Designing a minibinder for an ABM domain-containing protein

The target is a bacterial ABM domain-containing protein.

Target sequence: MADEKMGDEVTFGTYYVRQGAADEFEQVLPKSWATLHRLGFIAEDAPLLFRSVATPLRYIELTKWVPGVMGPAHEHPDLIPIWSRLASLVEPHIPAGVDRGLVFDEFVPVLLHADA

Starting binder sequence: SLTRKDAKKLDESYYEAKDENGNVVKSIFIIPDPEKGNYRIAEVPDNVGEDDEVDNVEEFYLISQ

Folding the sequences together gives this model.
């Protein structure tokens, strides 16, 4: 009961950035990370940002969340304008089913060590 | 090439999304490619069996530091 930690909550965010917007996207996204960190919403590890080699406007963001805070984050007045600005930098990618140029999926890490 | 079963063996580099019944609906793995200094990332849908090859592996640069 008291010793068991809730599992980490992880999101993989996929962004399809507009042609010509990559520099601004890469400048704005760290502002989201800094704000999340200041509010105590993300784990100790900074989020990771990946850029596709084959499709250079496709990015993947991996974020480890403090458990239970993703709902509150979506309503937070300091994050809403930043995330709205990020949304303006992406475009639809219909072949992959990304209607608004971004999608976020929630995951848990899989721990495969036998000595858990 | 990698299978879903092999991806599950990669601790810290493997993630699953599950529904309320505990069924895996999507998996993601992230594997360093030390020869290129890149990462190989694949998103595996739930219709791919554990021994099936993952065929949508894509290379990414890590650009956050």

Every structure here is a computer model, and every effect on binding is predicted from those models rather than measured.

1. Does changing the binder's Tyr61 to Val hurt or help binding? Prediction: Neither. On the binder's fourth strand, tyrosine rests against the target's Val53 and makes a backbone hydrogen bond with its Arg51. Valine loses the Val53 contact but keeps the bond, which suggests that the ring is dispensable. The starting design remains the best so far.

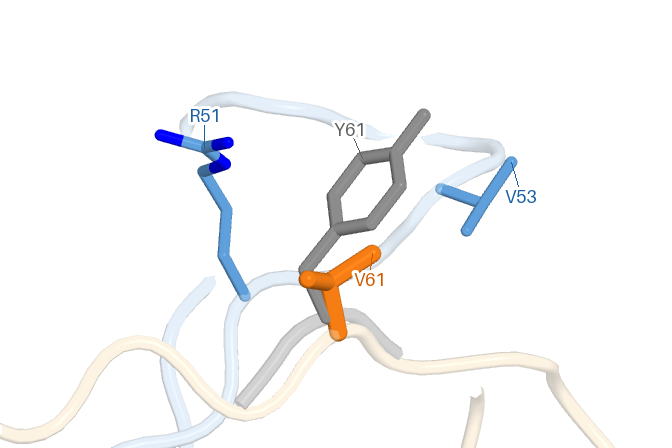
Tyr61 to Val beside target Arg51 and Val53, with the old side chain in gray, the new one in orange and target residues in blue. These views use one predicted model apiece and draw its polar contacts as dashes; the discussion ignores those that don't recur across predictions.

2. Does changing the binder's Glu58 to Pro improve affinity? Prediction: No, affinity is expected to stay steady. This fourth-strand glutamate forms a hydrogen bond with the target's Ser52 and a salt bridge with its Arg58. Proline gives up both and only grazes Arg58, while binder Phe60 gains contact with that arginine. The polar links seem inessential, but the change is not kept.

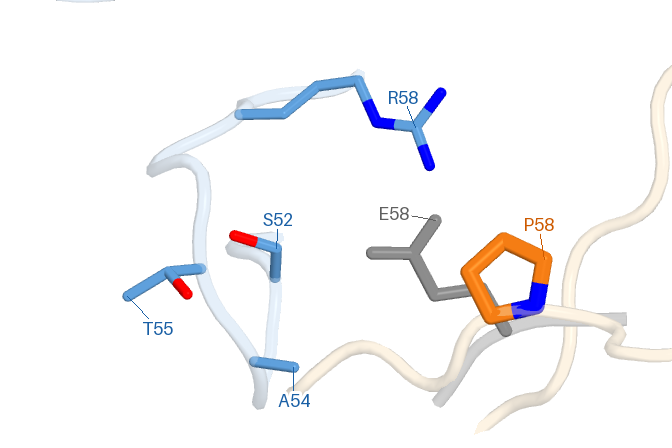
Glu58 to Pro, with target Ser52, Ala54, Thr55 and Arg58.

3. Would changing Ile30 to Leu and Ile41 to Arg hurt the binder's grip? Prediction: No, binding should hold steady. On the second strand, Leu30 still meets the target's Phe12 but no longer its Phe50. On the third, Arg41 loses isoleucine's contacts with target Phe50 and Ile60 and brings a positive charge near target Arg58. The contacts do not explain why this costs so little. Neither change is kept.

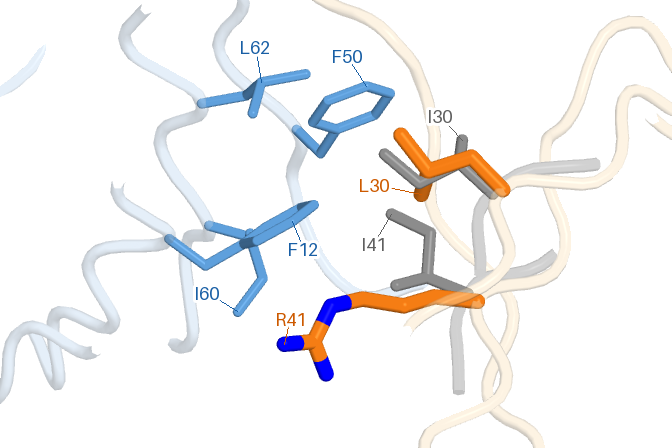
Ile30 to Leu and Ile41 to Arg, with target Phe12, Phe50, Ile60 and Leu62.

4. Does changing the binder's Tyr14 to Val and Glu16 to Asp hurt binding? Prediction: No, modelled binding is essentially unchanged. Loop position 14 and first-strand position 16 form backbone hydrogen bonds with the target's Val110 and Val108, respectively, and both lean on Val110. The replacements preserve all this, probably because backbone pairing can accommodate different side chains. Both are set aside.

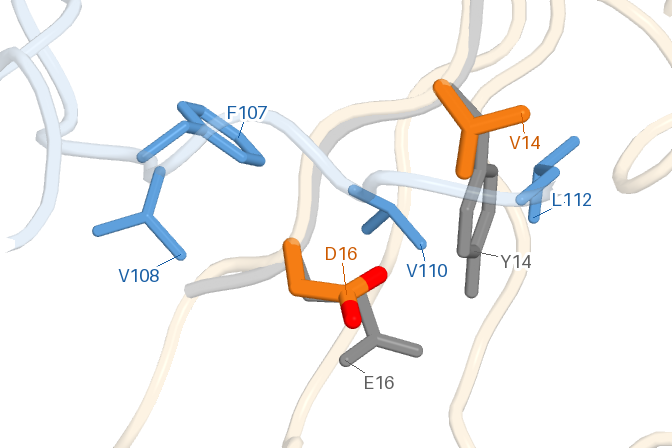
Tyr14 to Val and Glu16 to Asp, with target Phe107, Val108, Val110 and Leu112.

5. Does changing the binder's Ser64 to Val hurt or help binding? Prediction: Neither. Near the binder's end, serine lies against the target's Trp33, Leu48 and Leu49 and hydrogen-bonds to the backbone of its Pro47 and Leu49. Valine, which has no hydroxyl, makes no lasting contact, and binder Ile30, Ile41 and Ile63 also lose some contact. Binder Gln65 now reaches Trp33, perhaps compensating. Serine stays.

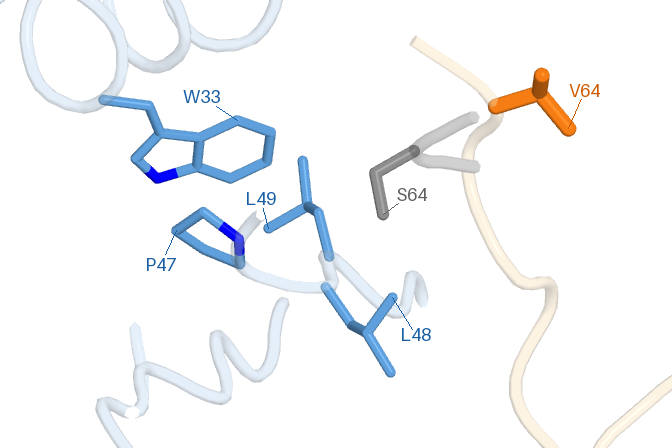
Ser64 to Val, with target Trp33, Pro47, Leu48 and Leu49.

6. Does changing the binder's Tyr61 to Phe and Ile63 to Leu improve affinity? Prediction: No, computed affinity is steady. Phe61 does what tyrosine does at target Arg51 and Val53. In the following loop, Leu63 keeps the backbone bond to target Leu49 and nestles among Leu49, Arg51 and Tyr59, losing only target Glu26. Such similar side chains appear interchangeable here, and neither is adopted.

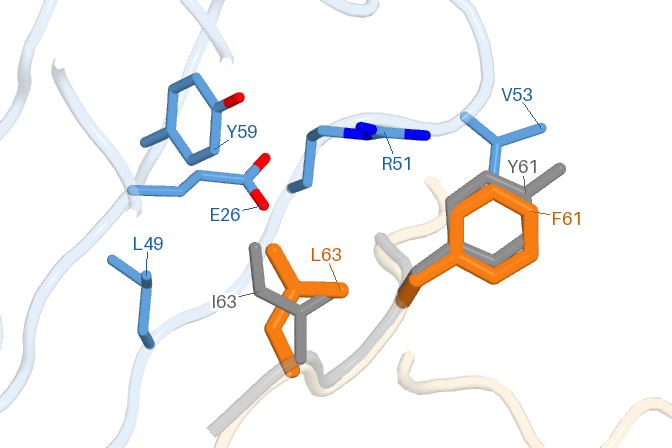
Tyr61 to Phe and Ile63 to Leu, with target Glu26, Leu49, Arg51, Val53 and Tyr59.

7. Would changing Lys9 to Val hurt the binder's grip? Prediction: No, binding should hold. From the binder's first helix, lysine only brushes the target's Leu112, and valine has no consistent contact, so there seems little to lose. The best design so far keeps its lysine.

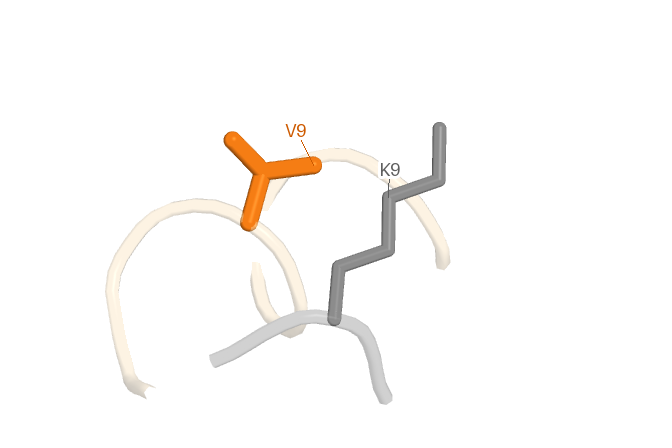
Lys9 to Val, with the old binder laid onto the new pose and no target residue close enough to draw.

8. Does changing the binder's Ile28 to Leu and Phe60 to Ile hurt binding? Prediction: No, predicted binding is about the same. On the second strand, Leu28 still touches the target's Phe12 and Phe107. On the fourth, Phe60 spans the target's Phe50, Arg51, Ser52 and Ile60, whereas the smaller isoleucine reaches only Phe50. A hydrophobic side chain against that ring may be enough. Neither change is carried forward.

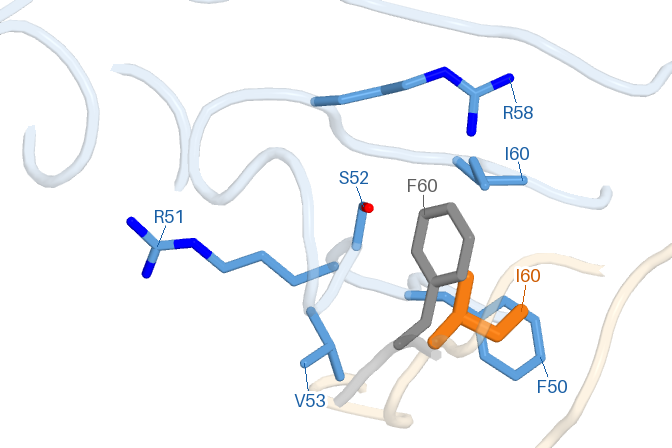
Phe60 to Ile, with target Phe50, Arg51, Ser52, Val53, Arg58 and Ile60.

9. Does changing the binder's Ile28 to Ala and Leu62 to Gly hurt or help binding? Prediction: It hurts, by a large margin. Beforehand, Ile28 lies against target Phe12 and Phe107, and the binder's fourth-strand Leu62 against target Leu48 and Phe50. The variant cannot be placed reliably on the target, so its contacts are unknown. Both changes remove hydrophobic bulk, and flexible glycine may also loosen the strand, but their effects cannot be separated. Both are dropped.

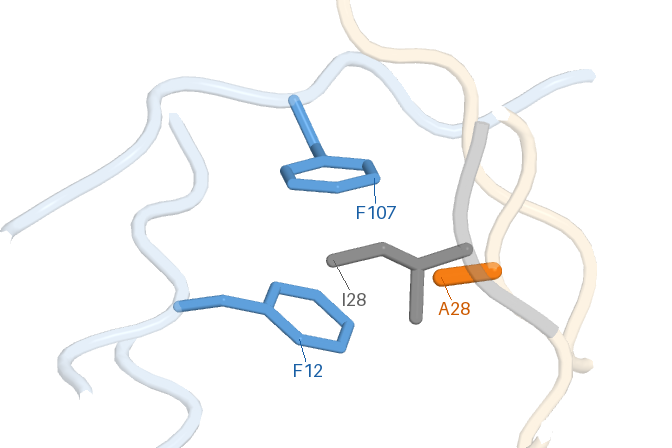
Ile28 to Ala, with target Phe12 and Phe107.

10. Does changing the binder's Tyr14 to Gln improve affinity? Prediction: Yes, predicted affinity improves. Glutamine keeps this loop's backbone bond with target Val110 but loses tyrosine's packing there, and binder Tyr15 and Ile30 lose touch with target Phe12. These losses do not explain the gain. Nor does removing the ring seem sufficient, since variant 4, with valine here, shows no benefit. This becomes the best design so far.

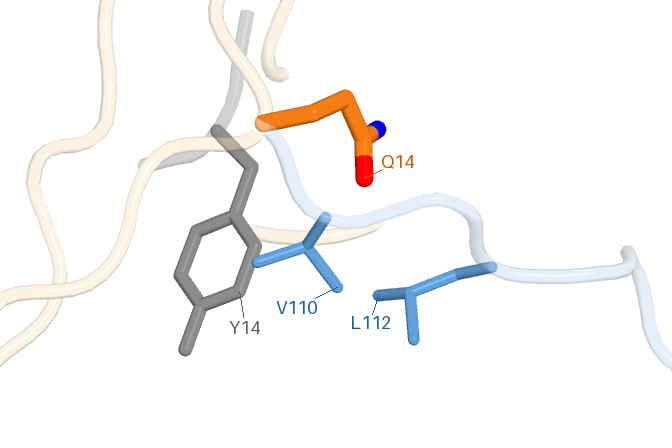
Tyr14 to Gln, with target Val110 and Leu112.

11. Would changing Ala17 to Lys and Asp55 to Ser hurt the binder's grip? Prediction: No, binding should match the best design so far. On the first strand, alanine touches only the target's Phe107, while the longer, positive lysine also forms a salt bridge with its Asp105. Loop position 55 has no lasting target contact either way. The added bridge brings no evident gain in this pair, and neither change is kept.

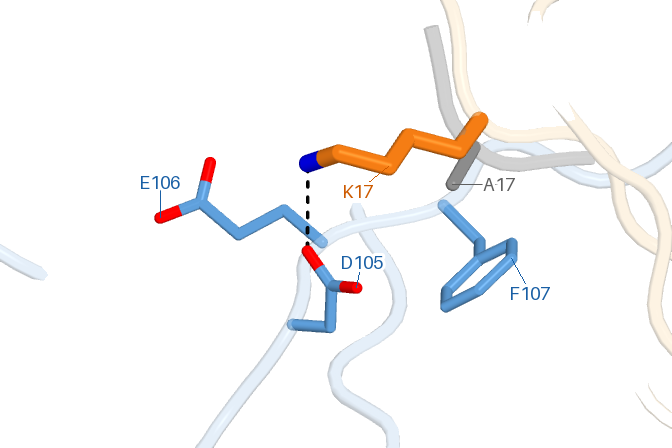
Ala17 to Lys, with target Asp105, Glu106 and Phe107.

12. Does changing the binder's Arg4 to Lys and Asp6 to Glu hurt binding? Prediction: No, computed binding is essentially unchanged. Both changes preserve charge in the first helix, and neither position engages the target before or after, which probably accounts for the result. The original residues stay.

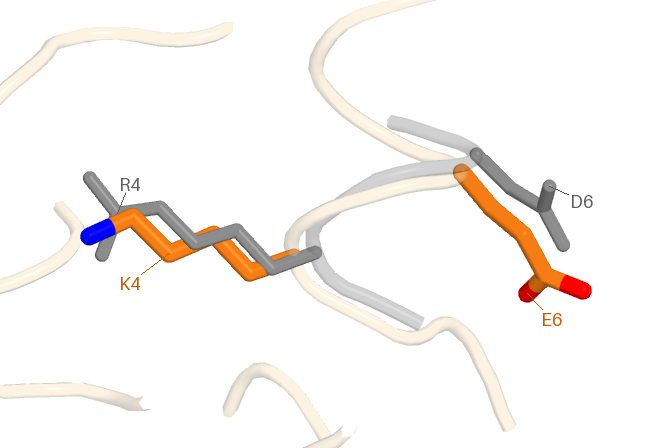
Arg4 to Lys and Asp6 to Glu, with no target residue near enough to draw.

13. Does changing the binder's Ile28 to Leu and Phe60 to Asp hurt or help binding? Prediction: It hurts greatly. No dependable bound arrangement emerges, so new contacts cannot be read. Because variant 8 tolerates Leu28 alongside isoleucine at position 60, suspicion falls on the aspartate. It would put a charge where phenylalanine meets the target's hydrophobic Phe50 and Ile60, and taking a charge out of water is costly. The variant is discarded.

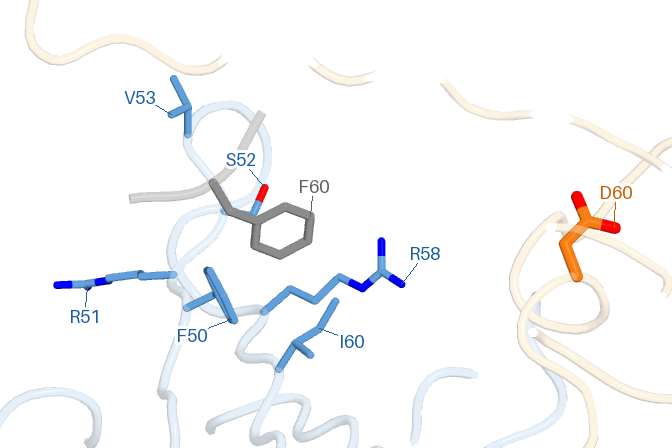
Phe60 to Asp, with the variant laid onto the earlier design's pose near target Phe50, Arg51, Ser52 and Ile60.

14. Does changing the binder's Ala17 to Lys and Ser27 to Thr improve affinity? Prediction: No, affinity is expected to stay level. Lys17 again adds a salt bridge with target Asp105 to the contact with target Phe107. Second-strand position 27 makes no regular contact as serine or threonine. Elsewhere, binder Gln14 settles against target Val110, while binder Glu58 loses its bond to target Ser52. The pair is not adopted.

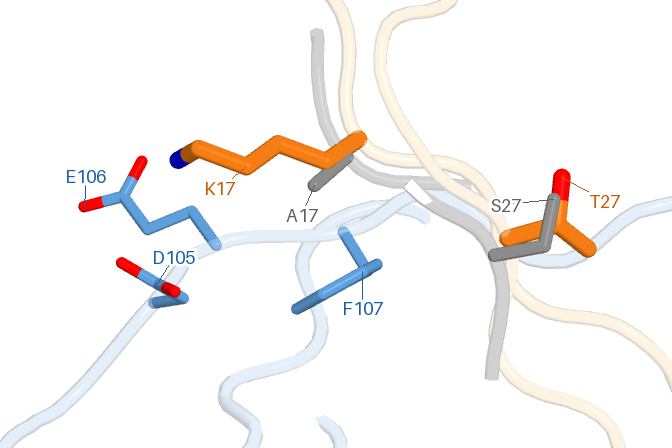
Ala17 to Lys and Ser27 to Thr, with target Asp105, Glu106 and Phe107.

15. Would changing the binder's Ile28 to Met and Leu62 to Val hurt its grip? Prediction: No, binding should hold steady. Met28 still meets the target's Phe12 and Phe107, and the shorter Val62 keeps target Phe50 while losing Leu48. Set beside variant 9, this suggests that the pair needs hydrophobic bulk more than an exact shape. Neither change is retained.

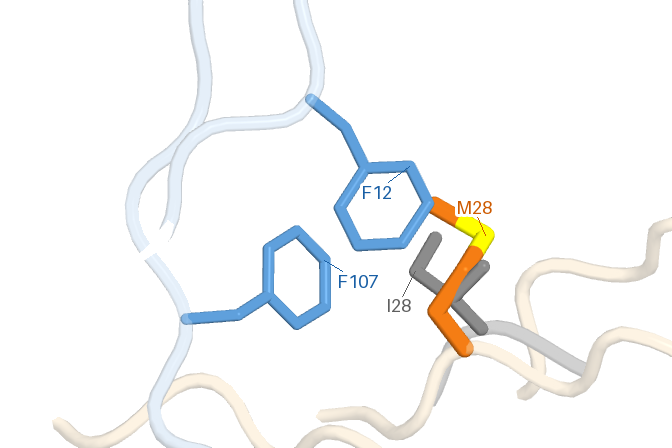
Ile28 to Met, with target Phe12 and Phe107.

16. Does changing only the binder's Ala17 to Lys hurt binding? Prediction: No, modelled binding is essentially unchanged. Lysine keeps alanine's contact with target Phe107 and pairs with target Asp105. A surface salt bridge competes with water, which may be why it adds so little here. Alanine stays.

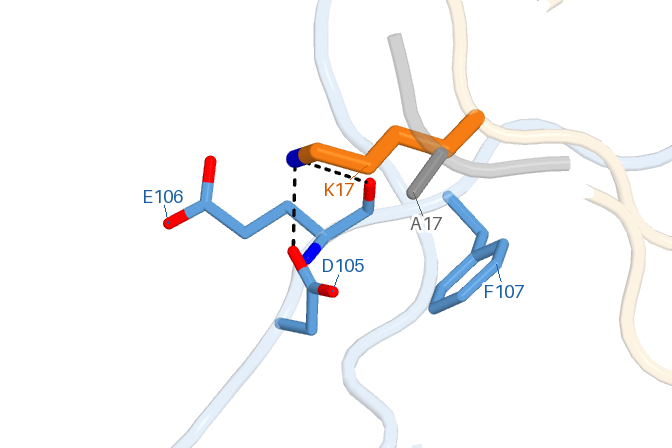
Ala17 to Lys beside target Asp105, Glu106 and Phe107.

17. Does changing the binder's Tyr15 to Leu and Asp55 to Ser hurt or help binding? Prediction: It helps. On the first strand, tyrosine touches the target's Val10, Leu62, Phe107 and Pro109. Leucine keeps all but Pro109 and, having no polar hydroxyl, may suit this hydrophobic patch better. Position 55 still makes no lasting contact, but neither change is tested alone, so the credit belongs to the pair. Both join Gln14 in the best design so far.

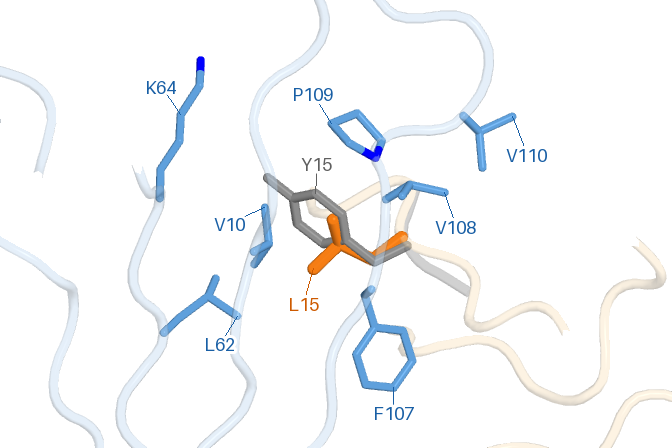
Tyr15 to Leu, with target residues including Val10, Leu62, Phe107 and Pro109.

18. Does changing the binder's Ala17 to Lys and Asn38 to Val improve affinity? Prediction: Yes, computed affinity improves. Where alanine touches only target Phe107, lysine adds the salt bridge with target Asp105 and now also a hydrogen bond to the backbone of target Glu106. On the third strand, position 38 only skims target Val53 before and after. The new bond may matter, as may valine's preference for strands, but lysine alone is neutral in the earlier background of variant 16, so the cause is unresolved. Both changes are kept.

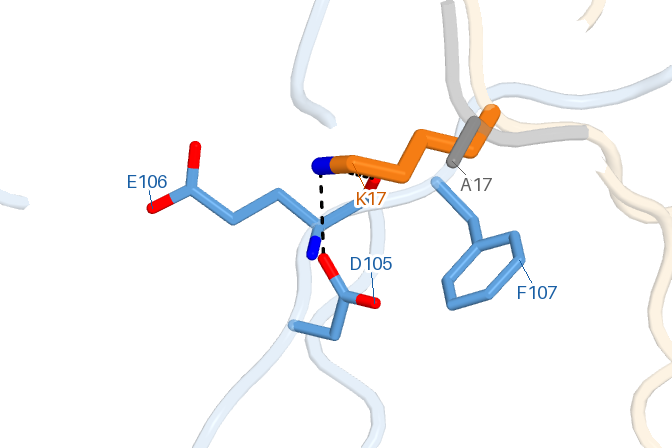
Ala17 to Lys near target Asp105, Glu106 and Phe107.

Variant 18 is the best design overall and is predicted to bind far better than the start. It carries Tyr14 to Gln, Tyr15 to Leu, Ala17 to Lys, Asn38 to Val and Asp55 to Ser.

Final binder sequence: SLTRKDAKKLDESQLEKKDENGNVVKSIFIIPDPEKGVYRIAEVPDNVGEDDEVSNVEEFYLISQ

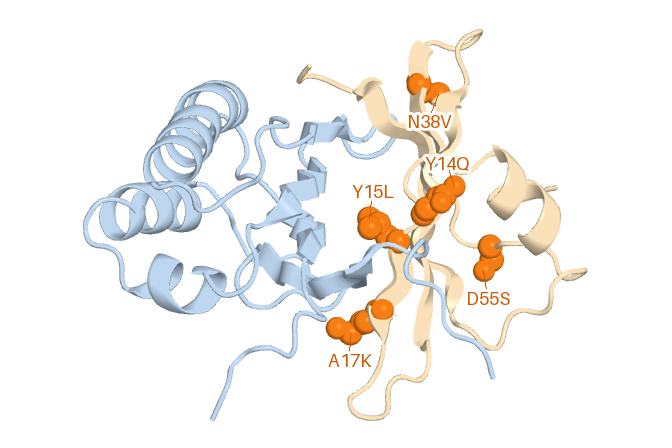
The whole final complex, with the target in pale blue, the binder in pale orange and side chains that differ from the start as orange spheres.

The predictions favor a binder that pairs its backbone with the target on both sides of a hydrophobic face. Binder positions 14 and 16 bond to target Val110 and Val108, while positions 59, 61 and 63 bond to target Val53, Arg51 and Leu49. Side chains can vary at 14, 16, 61 and 63, with glutamine faring best of those tried at 14.

Across that face, the models favor hydrophobic side chains: leucine at binder position 15 against target Val10 and Phe107; isoleucine, leucine or methionine at 28 against target Phe12 and Phe107; and phenylalanine or isoleucine at 60 and leucine or valine at 62, both against target Phe50. At the rim, binder Lys17 and Lys26 complement target Asp105, although adding a salt bridge does not by itself improve predicted binding. The support for Leu15 comes only together with Ser55, and that for Lys17 only together with Val38.

The clearest things to avoid, according to the predictions, are trimming binder positions 28 and 62 together to very small residues and placing a negative charge at binder position 60.